Mutating a minibinder against a Euwallacea IAP repeat protein

The target was baculoviral IAP repeat-containing protein 5-like from Euwallacea, or possibly one domain of it.

Target sequence: MHSKIIAKLLEQVELVDEYLHENNRLKTYKLWPFKQHSPCSAQKMAEAGFIFVGSRQDPDSVKCFYCHKSLDGWEEGDNPWSEHLKHAPYCEFAKMQKAQASWTLAELIDFFETFEVYSMNQHINRLKKGMAKCWEMKHGKVIKEEK

Starting minibinder: MLRVSVEFSGDLSALKALIERVYEERLEAEGDPSRRLSPARQERLVQLVLQYIEKMVRSGRSVSFRYDDSSRLEVWADPDGTIRLRVSPV

Predicted starting complex, target first:
């Protein structure tokens, strides 16, 4: 693996994701069907890592900013943190099970260390997909491997 | 166990130094030197944490973190934009 390639990839990784900040996640909620006192209110959804990606046809669709898990079909009594971890047990943000304002400084550092690795891997994966797509376009099609 | 409040006037460099100290203390407590990041990656991590805290504080919120079992770190911005730090007992 070429060290110059890795260094260049790290330079292109965003330092701060906009939706890492809870307030920015909250701003995505436009037509949220649950009131402020609901366990799954827009505020509670944002605290649990979700951004609104819904529409008039799909009014409660959300996605985690970190793990990208999409969820819908919310009911008034649902707990956003519990649902997040249940459906995405691998999500390091979901594993925190508490609002970012309650994190210790050590917890914040631990999370950002994991986040940096995650962001780097996501960028590398996008590059790999782009290279495979260029190969496909140049050579017509990809030969599928049988197990 | 320290029970005395420690107040210090800080800015972003004081906050950065504190983040670096907590990183080192955490790494020493784990006792695994293979967990140490390269200097470039450590600096990147510290900058990410610093930028995150600064943005929260400059949005008008004072922010409180547990520093350890017996103390709390508070961070806020004065009206003139100066970043302040305070370590106090819980």

Every structure and binding outcome described here was computed, not measured.

The first mutant, R21E/R66Q/D80S, was predicted to weaken binding, so the starting design remained the template, the best design so far. Binder positions 21 and 80 had no stable contact with the target before or after. R66, on the binder's second strand, had rested against target T104, and glutamine lost that contact, while binder Y52 came away from target L20. Either loss may have contributed.

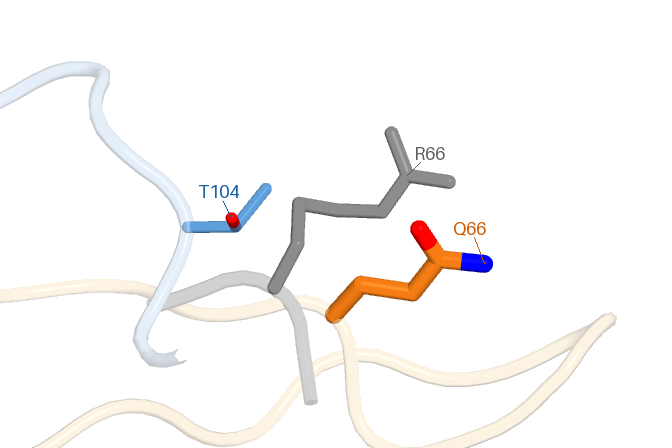
R66Q beside target T104, with the old side chain in gray, the new one in orange and the target in blue. Dashes in these pictures mark polar contacts in a single prediction; only those that persist from model to model count as bonds in the text.

L18F/R26A/R66Q had a strongly negative predicted effect. In the template's first helix, L18 had grazed target L105, and R26 had formed salt bridges with target D110 and E113. Alanine cannot make those bridges, and phenylalanine needs more room than leucine. However, the mutant could not be placed reliably on the target, so the cause remained open.

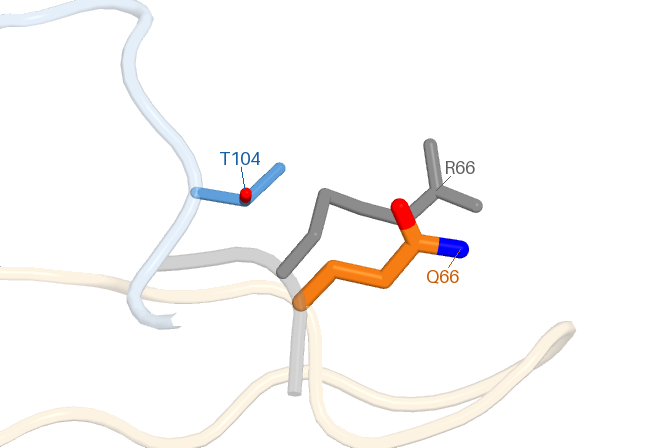
R66Q with target T104.

F65M was predicted to strengthen binding and became the template. On the binder's second strand, phenylalanine had packed against target T104, L105 and L108, whereas methionine kept only L105 in this model. The contacts alone did not explain the gain, though a flexible hydrophobic side chain may have fitted more comfortably than a rigid ring.

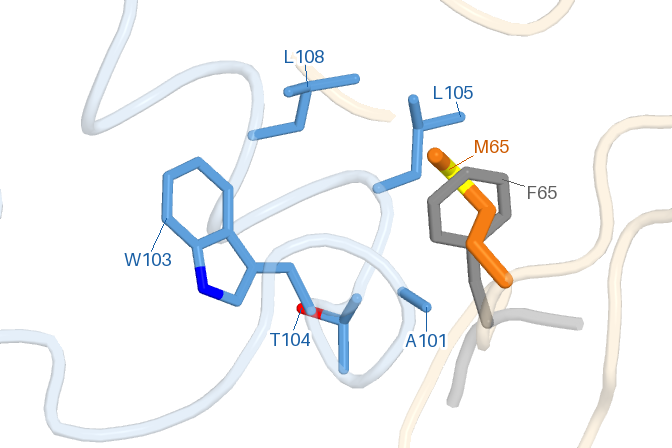
F65M among target A101, W103, T104, L105 and L108.

For R35E, the predicted effect was negative, and the mutation was dropped. The arginine, in a binder loop, had only brushed target E113, and glutamate made no lasting contact. Elsewhere, binder Y23 gained packing on target I109, and binder E30 was no longer close to the like-charged target D110. Neither shift looked harmful, so the cost may have come from adding negative charge near an acidic surface.

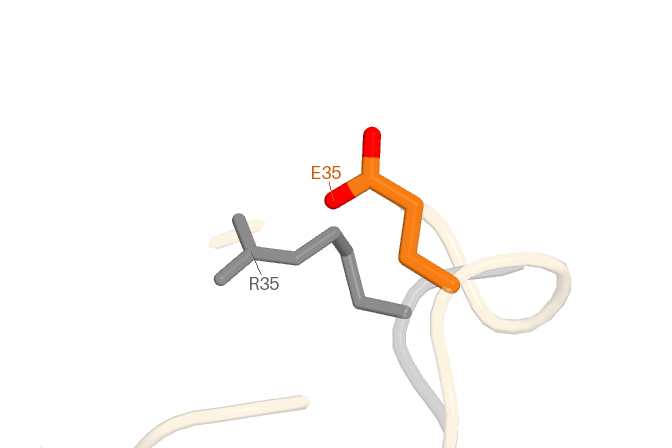
R35E, with the old binder laid onto the new pose and no target residue near enough to draw.

The mutant L37F/L48V/R66I was predicted to weaken binding. Binder loop position 37 still lay against target E113, and position 66 kept both its packing on target T104 and its backbone hydrogen bond to target L105. In the binder's second helix, L48 had reached target L15, F112 and E116, while the shorter valine reached only F112. That was the visible loss, but it did not establish which mutation was responsible.

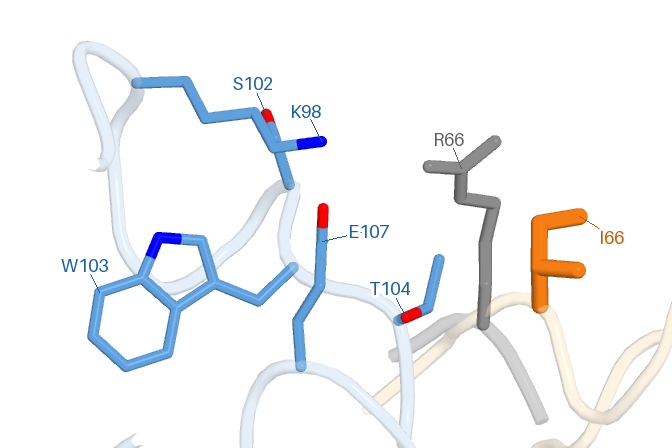
R66I near target W103, T104 and E107.

With I19V/L45F/Q51M, the predicted effect was strongly negative, and no dependable model of the complex emerged. Binder I19 had packed against target L105 and I109, and binder L45 against target F112 and E113, while Q51 had no regular partner. Shrinking one interface side chain and enlarging another could have spoiled the fit of the two binder helices.

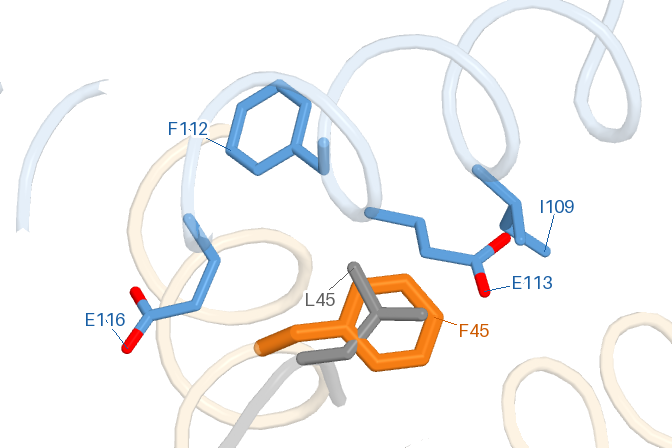
L45F with target I109, F112, E113 and E116.

R26H/R41F/R66Q had a negative predicted effect. Histidine at binder position 26 still touched target D110 but lost the salt bridges to D110 and E113. In the second helix, R41F exchanged a salt bridge with target E116 for packing on target E116, V117 and M120. Position 66 kept its contacts. The new packing may not have repaid the removal of positive charge opposite an acidic helix.

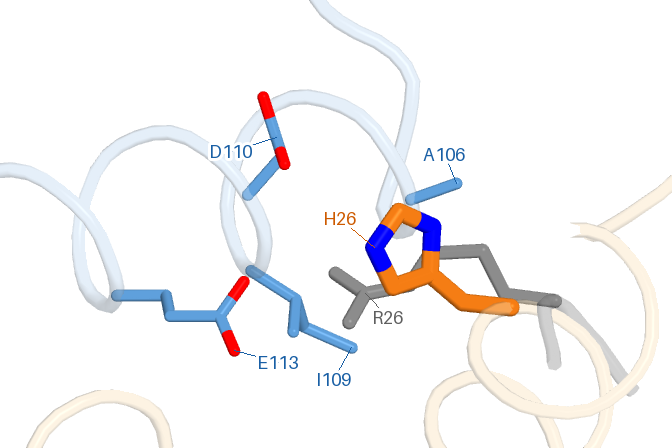
R26H facing target A106, I109, D110 and E113.

R61H left predicted binding about the same, and the template stayed. This binder loop arginine had leaned on target N23, which histidine only skimmed, suggesting that the contact mattered little.

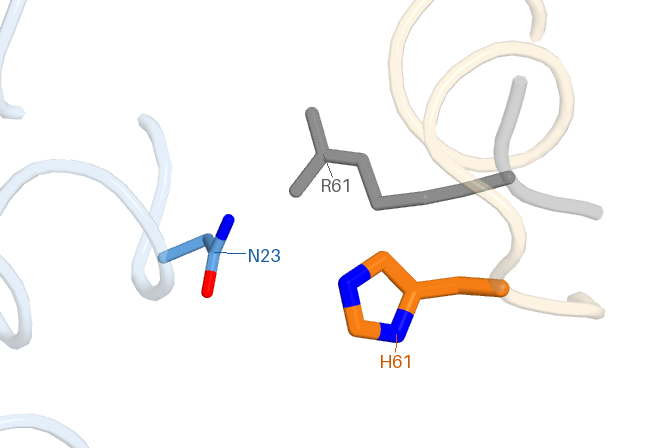
R61H next to target N23.

The predicted effect of R66F was neutral. Like arginine, phenylalanine packed against target T104 and kept the backbone hydrogen bond to target L105. That bond needs no particular side chain, which may explain why so different a residue was tolerated.

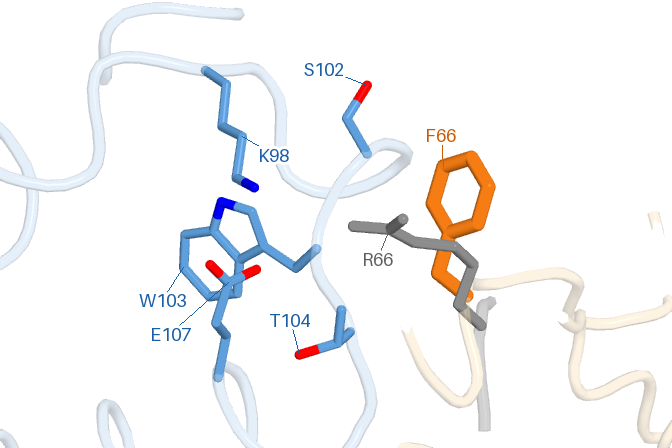
R66F near target W103, T104 and E107.

I19W/A40Y/I53L was predicted to weaken binding greatly. In the template, I19 had sat against target L105 and I109, I53 against target L108, and A40 just within reach of target E11. The mutant had no trustworthy bound arrangement to inspect. Crowding by the large tryptophan was plausible, but the two second-helix mutations could also have been responsible.

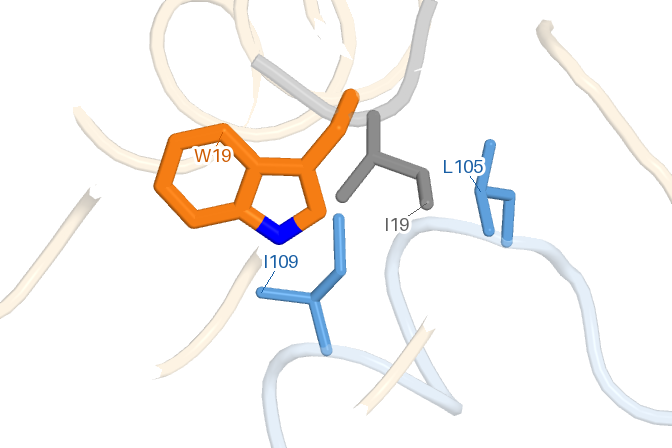
I19W with target L105 and I109, the mutant laid onto the earlier design's pose.

R26S/K55D/S64L made essentially no difference to predicted binding and was not kept. Serine gave up the salt bridges to target D110 and E113, aspartate loosened the contact with target H21, and binder position 64 stayed at the fringe of target A101. Meanwhile, binder L18 and Y23 gained packing on target L105 and I109, respectively, and binder E30 no longer sat near target D110. These shifts may have offset the losses. In this combination, at least, R26 was dispensable.

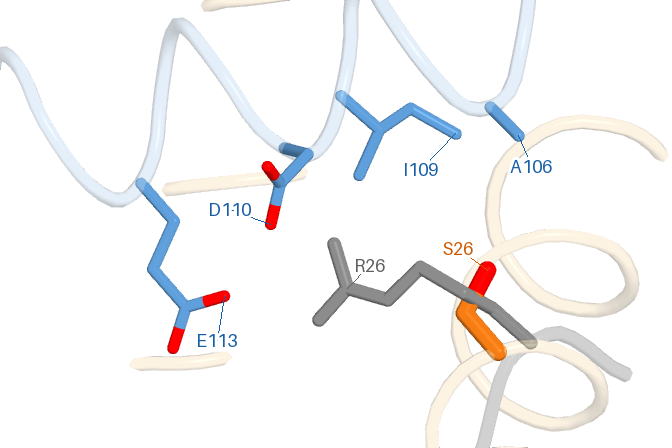
R26S opposite target A106, I109, D110 and E113.

For E24L/L27V/L45I, the predicted effect was neutral, leaving the template unchanged. Binder positions 24 and 27 stayed out of steady contact. Isoleucine at 45 held on to target E113 but lost F112. The salt bridge to target E113 passed from binder R26 to R41, and binder Y23 settled on target I109, so gains and losses may have balanced.

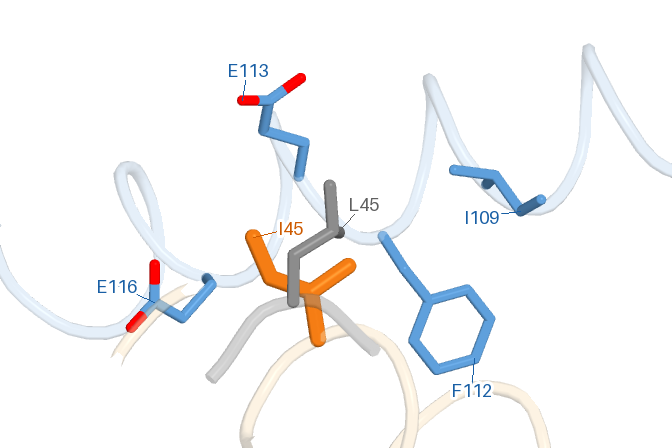
L45I among target I109, F112, E113 and E116.

Y23R/R35K/V49A was predicted to weaken binding. The new arginine in the first helix bridged to target D110 and E113, although binder R26 lost its own bridge to E113, and lysine at 35 found no stable partner. In the second helix, V49 had nestled against target L108, I109 and F112, whereas alanine scarcely reached the latter two. Underfilling this hydrophobic patch was a likely cost, even with new packing between binder L73 and target L105.

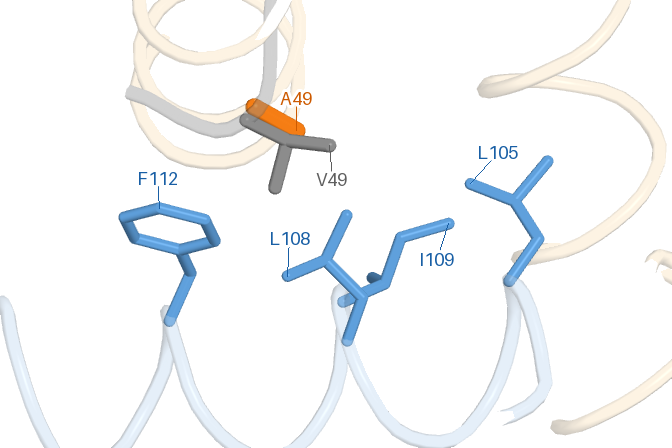
V49A with target L105, L108, I109 and F112.

L48I/M56E/Y67A had a strongly positive predicted effect and became the template. In the second helix, M56 had hardly met target H21, but glutamate packed against it and formed a hydrogen bond, a natural pairing of carboxylate and histidine. Alanine at strand position 67 gave up most of tyrosine's contact with target L105, while binder L18 gained packing on that residue and R26 on target A106. Isoleucine at 48 kept only target F112, just as valine had, so losing target L15 and E116 there was not necessarily costly. The hydrogen bond or the repacking could have driven the gain, but no mutation was tested alone.

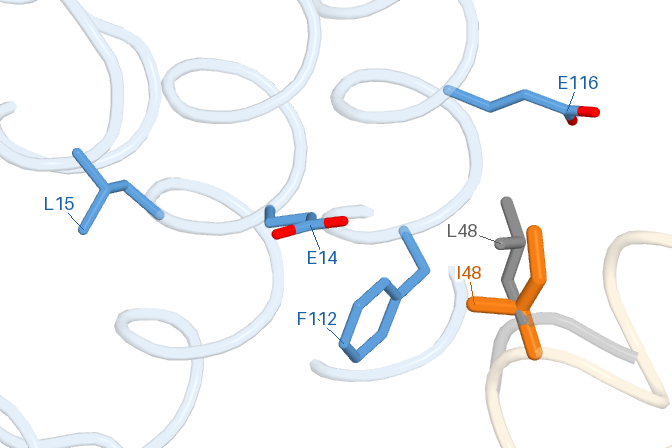
L48I beside target E14, L15, F112 and E116.

E30R/L45I/I48K was predicted to strengthen binding, and all three mutations entered the template. In the first helix, E30 had placed a negative charge near target D110, and arginine replaced that repulsion with salt bridges to target D110 and E113. Lysine at 48 kept the packing on target F112 and added a salt bridge to E116, as suits a hydrocarbon chain with a charged tip. Binder I45 contacted target F112, E113 and E116. Binder Y23 also gained a hydrogen bond to target E113, while R26 lost its bridge there. Better charge matching was a plausible explanation for the combined result.

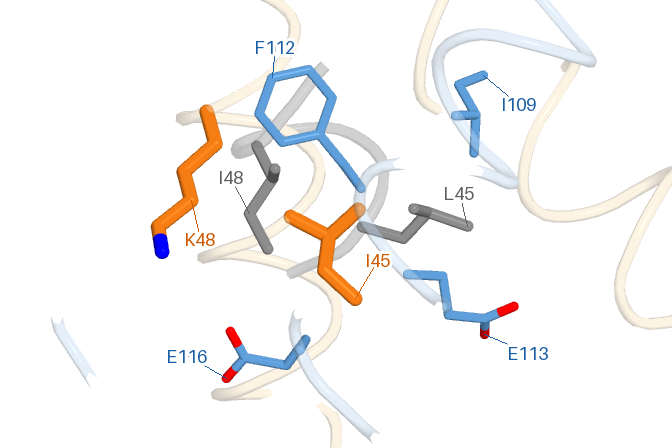
L45I and I48K with target I109, F112, E113 and E116.

The predicted effect of I19M/R30N/Y52H was negative, so the template stood. Methionine at 19 reached target L105 as well as I109, but asparagine at 30 lost the salt bridges to target D110 and E113, with binder R26 regaining the latter. Histidine at 52 kept target H21 and F112 and picked up L20, while losing L108 and the hydrogen bond to Q100. The losses at either 30 or 52 could have outweighed the added contacts.

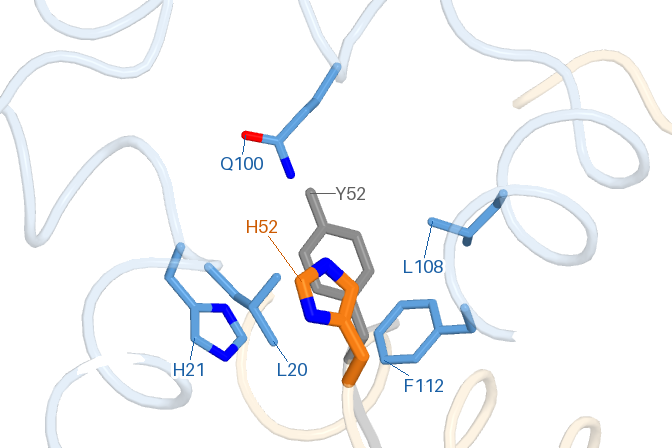
Y52H among target L20, H21, Q100, L108 and F112.

The best design overall carried E30R/L45I/L48K/M56E/F65M/Y67A relative to the start. It was predicted to bind far more strongly, and its interface was modelled with confidence.

Final sequence: MLRVSVEFSGDLSALKALIERVYEERLEARGDPSRRLSPARQERIVQKVLQYIEKEVRSGRSVSMRADDSSRLEVWADPDGTIRLRVSPV

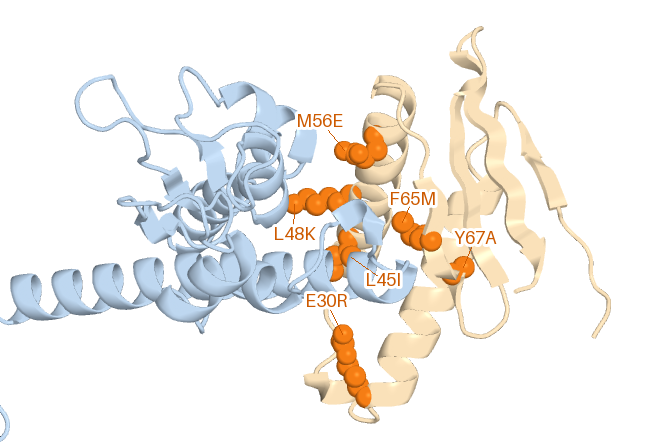
The whole final complex, with the target in pale blue, the binder in pale orange and the side chains that differ from the start as orange spheres.

The predictions favored a binder that covered the target's hydrophobic L105, L108, I109 and F112 with medium-sized nonpolar side chains: L18, I19, V22, I45, V49, I53 and M65. Of the retained mutations, only F65M showed a predicted benefit in isolation. Binder Y52 added aromatic packing and a hydrogen bond to target Q100, E56 supplied a polar partner for target H21, and position 66 held target L105 through the backbone, with arginine or phenylalanine serving about equally.

Beside that patch, the predictions favored long, positively charged side chains facing target D110, E113 and E116, provided by binder R26, R30, R41, R44 and K48 and supported by a hydrogen bond from Y23. They argued against an acidic residue at binder position 35, and probably at 30. With less certainty, because these mutations came in groups, they also argued against resizing I19, placing an aromatic ring at 45, shrinking V49 or replacing Y52 with histidine.